Side-chain recognition between a minibinder and a diguanylate cyclase

The target is a diguanylate cyclase from Clostridium putrefaciens.

Target sequence: MIDIDDFKIINDENGHLVGDNVLRDFSQFINHKVNAVNGWVGRYGGEEFLVSLPKMNKEDSLNFMEKIRLDIENLCFNYNKKYIKVTISCGIYEINGSEEIDEVFTKADRRLYNAKGKGKNRIEI

Starting binder sequence: MPGISVLVARSPQEAVRVMRAHIARVVREYGVELELVEVDEEEGWLRFESPDGRVEFFINLRQLLLQ

The two are predicted to dock like this:
């Protein structure tokens, strides 16, 4: 799961129209990267993302997502003369094949929760 | 608080199965219908969106063709 850190603050400071444009650009950025490695992206609840990366091990997926995290950290969104910077928190879970699907989602969410609790703008595996 | 959950799948078939399960879960939870709103044949994806814009899926066409 990938989360835009402090998205509520972006909306509060810049208005919901700016926040919606940031979400749209962010979604396209993530899909561009993930689609290139044959993955898929879903956004739900407004600003929560689920990404699937096929045919990677834990180390490869960490390296892939860390590059994305750094790229996003260095981006600046410019909308209506406002310069908006965002960071992401990320939880990575490697499916082991014996689990019920709800366990898989829960394990990924727990890792994301840990990333936020440890200061955000980071990846937990 | 919002974030990105990443599931690492052992195979493309596992990735698609997880995708279908997640879509079903989100549709059930939010009570929404998804509409196809964009196709990018060059990069190879479809984008689905709920009418209120709160749910969005980018589905990889290469993964669909493996089915």
């Amino acid at each position: 799961m990938i989360d835009i850190d402090d998205f509520k603050i972006i909306n509060d400071e810049n208005g919901h129209l700016v926040g919606d444009n940031v979400l749209r650009d962010f979604s396209q950025f993530i899909n561009h990267k993930v689609n290139a490695v044959n993955g898929w992206v879903g956004r739900y609840g407004g600003e929560e993302f689920l990404v699937s990366l096929p045919k990677m091990n834990k180390e490869d997926s960490l390296n892939f997502m860390e590059k994305i995290r750094l790229d996003i950290e260095n981006l600046c969104f410019n909308y209506n003369k406002k310069y908006i910077k965002v960071t992401i928190s990320c939880g990575i879970y490697e499916i082991n094949g014996s689990e019920e699907i709800d366990e898989v989602f829960t394990k990924a969410d727990r890792r994301l929760y840990n990333a936020k609790g440890k200061g955000k703008n980071r990846i937990e595996i | 608080m919002p974030g990105i959950s990443v599931l690492v799948a052992r195979s493309p078939q596992e990735a698609v199965r997880v995708m279908r399960a997640h879509i079903a879960r989100v549709v059930r939870e939010y009570g929404v219908e998804l509409e196809l709103v964009e196709v990018d044949e060059e990069e190879g994806w479809l984008r689905f969106e709920s009418p209120d814009g709160r749910v969005e899926f980018f589905i990889n066409l290469r993964q669909l063709l493996l089915q």

All structures and outcomes here are computed, not measured, and real binding may differ.

1. The binder edits R10T/R25E score below the starting design, which remains the current lead. Loop position 10 only grazes the target with either side chain. In the binder's first helix, R25 rests against target F105, whereas glutamate hardly reaches it. The shorter, acidic side chain may cover that ring less well, although the two edits cannot be judged separately.

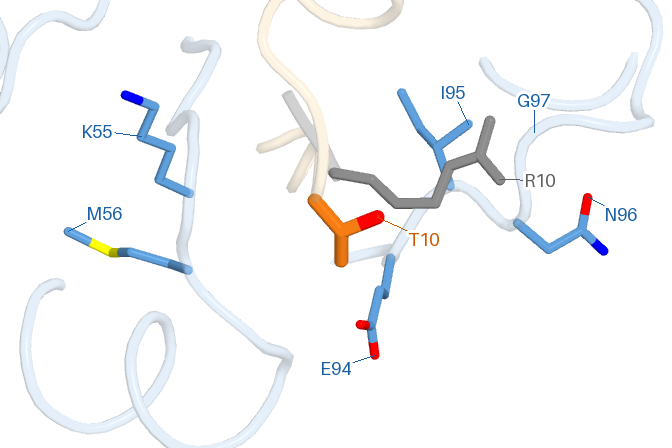
R10T near target K55, E94 and I95, with the old side chain in gray, the new one in orange and target residues in blue. Dashes in these pictures mark polar contacts in a single prediction; the text counts only contacts that most of the models share.

2. L7H is computed to be unfavorable. On the binder's first strand, L7 lies among target L50, Y93, V104 and F105. Histidine keeps the backbone hydrogen bonds to target V51 and L53 but loses the Y93 contact. A polar ring probably suits these largely hydrophobic surroundings less well than leucine.

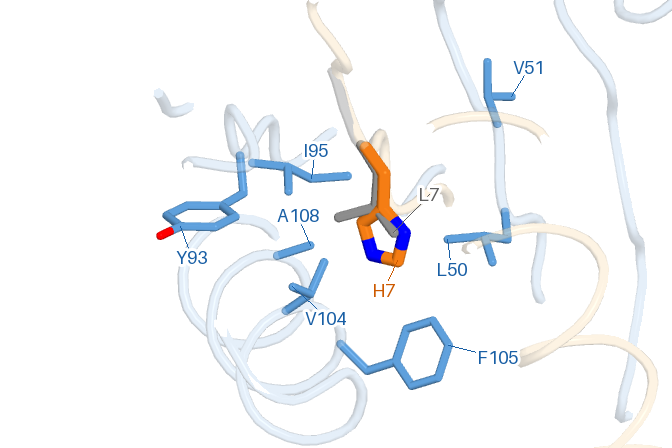
L7H with target L50, Y93, V104 and F105.

3. With I4L/R47Y, predicted binding is reduced. Leucine at first-strand position 4 trades contacts with target F26 and I88 for V51 and C90, and loses a backbone hydrogen bond to target S89. On the third strand, R47 brushes target Q28, while tyrosine finds no lasting partner. Isoleucine's branching may suit the strand better, but this pair does not isolate that effect.

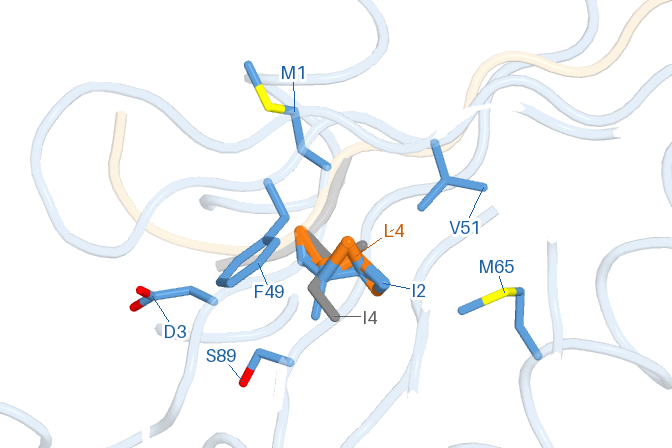
I4L with target M1, I2, F49, V51 and S89.

4. L7K scores far below the current lead. The binder can no longer be placed reliably on the target, so no new contacts can be described. A likely cause is the cost of burying a charge where leucine meets target L50, V104 and F105.

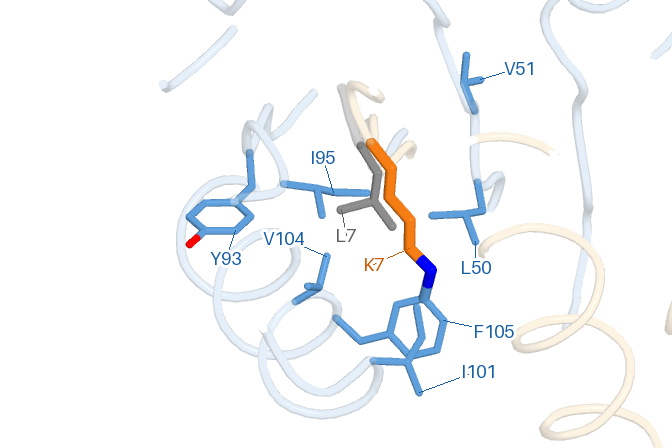
L7K with target L50, Y93, I101, V104 and F105.

5. L7I is superior by the score and becomes the current lead. Isoleucine preserves the backbone bonds and the contacts with target L50 and V104, and here touches target I95 in place of Y93 and F105. Taken with histidine and lysine, it suggests a preference for a nonpolar side chain. Its branch next to the backbone, which generally favors strands, may explain the advantage over leucine.

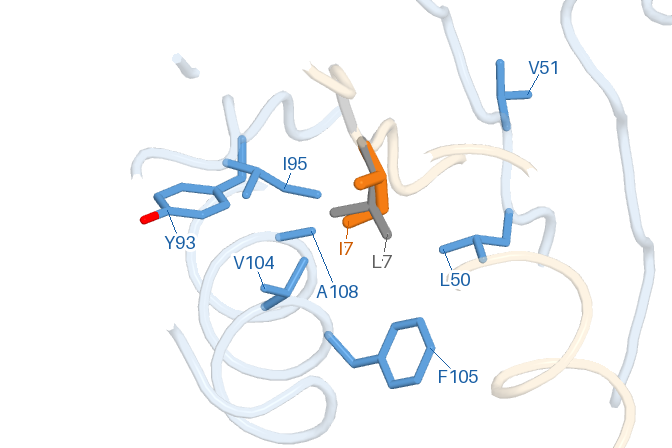
L7I with target L50, I95, V104 and F105.

6. R10I/R25Y is inferior by the score. Binder I10 gains a backbone hydrogen bond to target K55 and lies against M56 and N57. However, Y25 gives up arginine's contact with target F105, and elsewhere binder A21 leaves that ring and binder S5 loses target A108 and D109. These losses along a target helix may outweigh the gains at the loop.

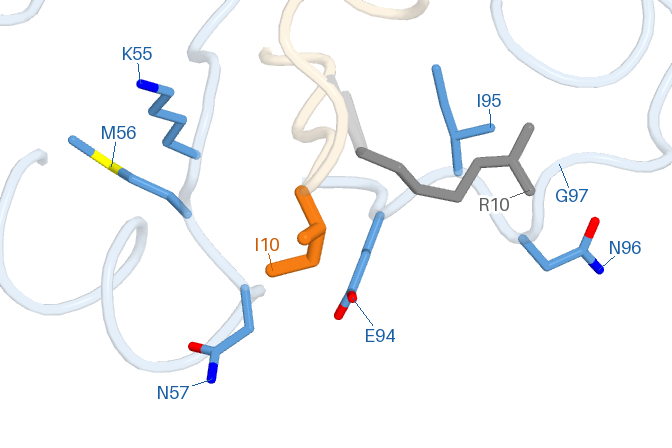
R10I with target K55, M56 and N57.

7. Predicted binding is reduced for R10L/R62F. Leucine at position 10 engages target K55, M56 and N57 much as isoleucine does. In the binder's second helix, phenylalanine leans on target N38 but cannot reproduce the hydrogen bonds from R62 to that residue and the target N35 backbone. Their loss is a plausible cost, though the loop edit could also contribute.

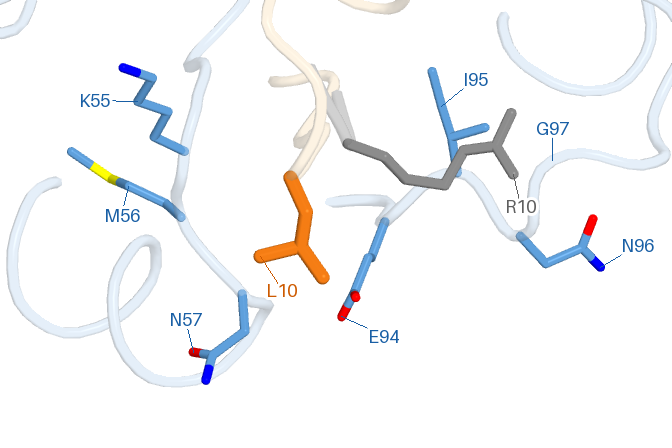
R10L with target K55, M56 and N57.

8. The candidate E43D/R47F is computed to be strongly unfavorable. In the current lead, loop residue E43 hydrogen-bonds to target H32 and, through its backbone, to target N35, while binder R47 sits near the similarly charged target R24. The edited binder has no dependable predicted placement, so contacts cannot show whether the shorter acid, the new ring or both are responsible.

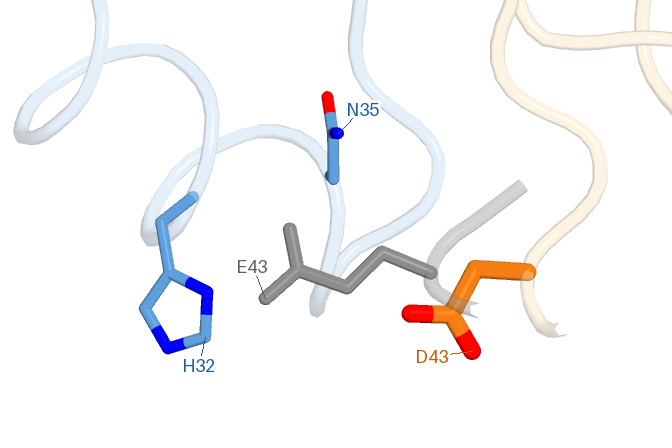
E43D with target H32 and N35.

9. R25Y/V26K scores far below the current lead. Tyrosine again fails to hold target F105, and lysine takes over valine's contact with target Y44. Since R25Y also appears in the milder setback of candidate 6, a charge at this nonpolar helix position may be the additional burden, although V26K is not tested alone.

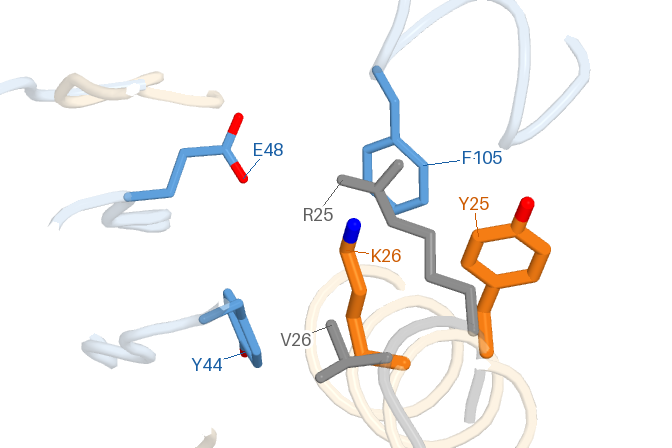
V26K and R25Y with target Y44, E48 and F105.

10. Predicted binding is improved by M1G/A15S, and both edits join L7I in the current lead. The binder's first residue makes only glancing contacts before and after. In the first helix, serine retains alanine's backbone hydrogen bond to target W40 and adds side-chain bonds to target W40 and S52. A small hydroxyl with ready partners is an attractive explanation, but removing the methionine may also help.

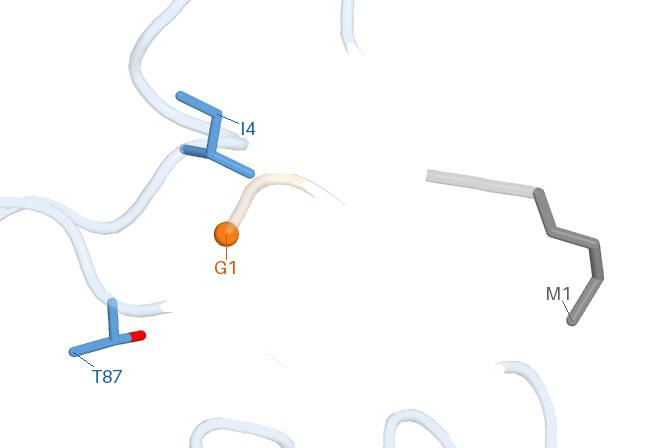
M1G with target I4 and T87, the old binder superimposed on the new pose.

11. V8T is computed to be unfavorable. Threonine maintains the first strand's backbone pairing with target Y93 and I95, but exchanges valine's contacts with target M56 and E94 for one with S61. Because the side chains are similar in shape, the cost probably comes from replacing a methyl with a hydroxyl. A new salt bridge between binder R10 and target E94 does not compensate.

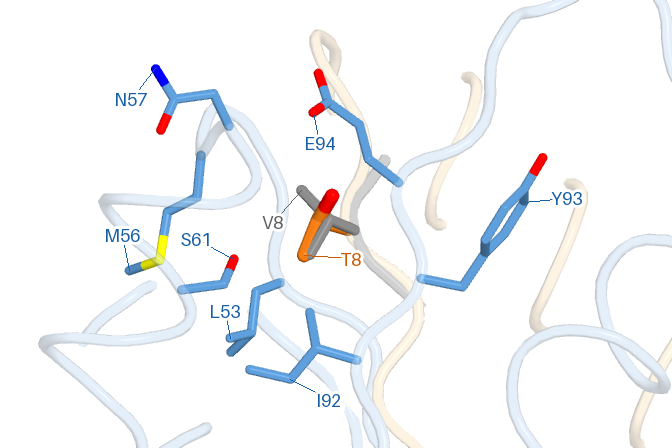
V8T with target M56, S61, Y93 and E94.

12. P12Y/Y30R scores above the current lead, and both edits are carried forward. Early in the first helix, proline touches only target K55, whereas tyrosine also covers target P54 and N38 and hydrogen-bonds to the latter. At the helix's other end, arginine gives up Y30's close contact and hydrogen bond with the target G45 backbone. The contacts suggest a benefit from the larger residue at position 12, but neither edit's share is established.

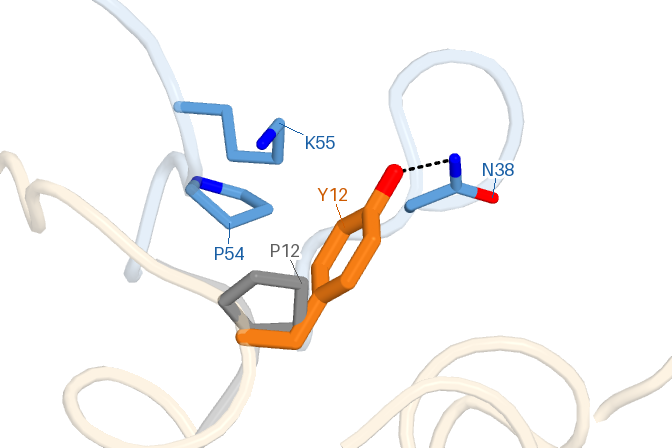
P12Y with target N38, P54 and K55.

13. With N60L, the candidate is inferior by the score. On the binder's fourth strand, asparagine hydrogen-bonds to the target N35 side chain and to the backbone of target N35 and G39. Leucine has similar bulk and still touches target N38, but makes none of those bonds. This site appears to need the amide's polarity.

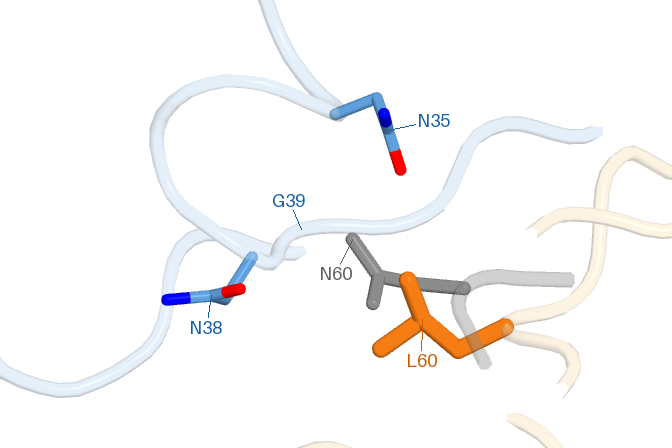
N60L with target N35, N38 and G39.

14. For E14D/E49M, predicted binding is reduced. The shorter acid at helix position 14 still meets target I95. On the third strand, methionine removes the salt bridge from E49 to target R24 and only skims target R43. Losing the charge pair is a reasonable explanation, though small contact shifts along the first strand and helix accompany it and neither edit is isolated.

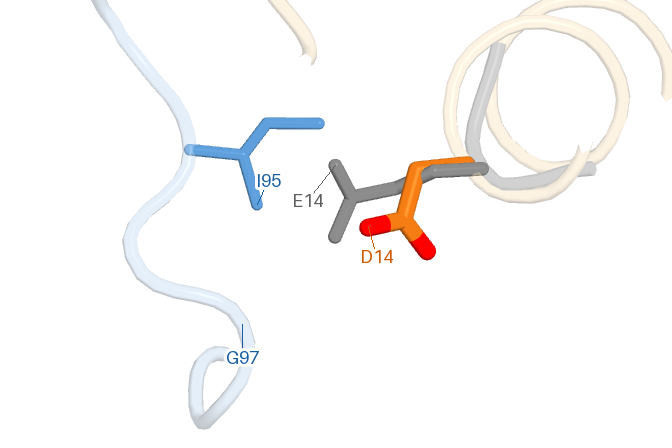
E14D with target I95 and G97.

15. G1M/H22F scores below the current lead. Methionine replaces glycine's backbone bond to target D5 with bonds to target I4 and E47, and adds contacts that include target I88, S89 and K120. In the first helix, phenylalanine keeps histidine's neighbors, target W40, Y44, L50 and F105, and adds G42. Both positions gain contacts, so their interactions do not explain the result.

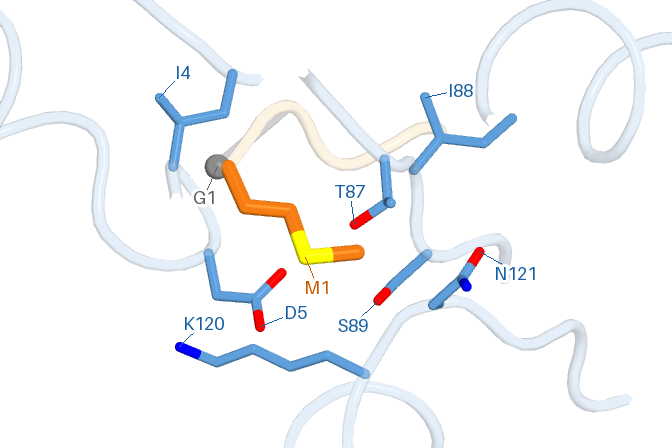
G1M with target I4, D5, I88, S89 and K120.

16. A9L/F58L is computed to be unfavorable. At the end of the first strand, L9 adds contacts with target S52 and I95 and a backbone bond to target M56. On the fourth strand, L58 keeps target S27, N31 and V41 but no longer reaches Q28. Binder V6 also loses target V51 and C90. Either a disturbed first strand or the missing aromatic surface could account for the decline.

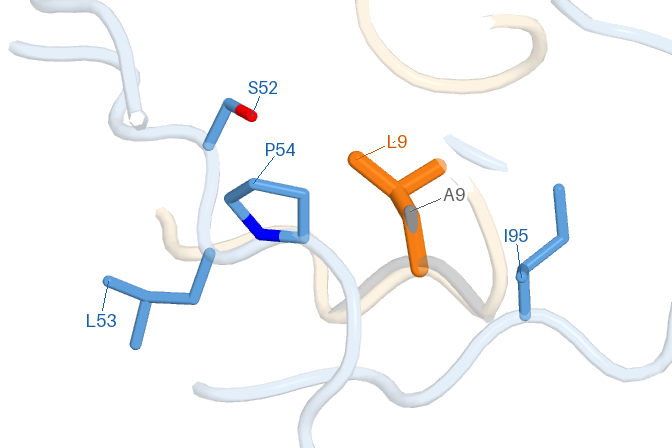
A9L with target S52, L53, P54 and I95.

The best design overall is candidate 12, which carries M1G/L7I/P12Y/A15S/Y30R. It scores far above the starting design, and its interface is predicted with confidence.

Final binder sequence: GPGISVIVARSYQESVRVMRAHIARVVRERGVELELVEVDEEEGWLRFESPDGRVEFFINLRQLLLQ

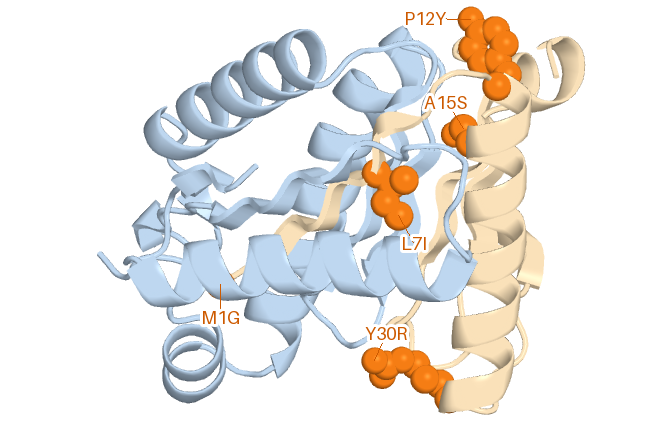
The whole final complex, with the target in pale blue, the binder in pale orange and side chains that differ from the start as orange spheres.

The predictions favor a binder whose first strand pairs with target strands on both sides, along F49 to L53 and S89 to Y93. Binder positions 4, 6, 7 and 8 carry this interface with isoleucine or valine. The clearest evidence is at position 7, where isoleucine is preferred to leucine, and position 8, where valine is preferred to threonine. Alongside, binder V18, M19, A21, H22, R25 and V26 cover an aromatic surface formed by target W40, Y44 and F105, while binder F58 lies against the helix bearing target S27 and N31.

Around this core, the predictions favor matched polar groups, most clearly an amide at binder position 60 for target N35 and G39. Support for a tyrosine at 12, a small hydroxyl at 15, glycine at 1 and glutamates at 43 and 49 comes only from paired edits. The changes to avoid are polar or charged side chains at binder positions 7 and 8, a nonpolar replacement at 60 and, less certainly, a charge at 26 or edits that uncover target F105. Extra contacts alone are a poor guide, since candidates that add them at binder positions 1, 9, 10 and 22 can still have reduced predicted binding.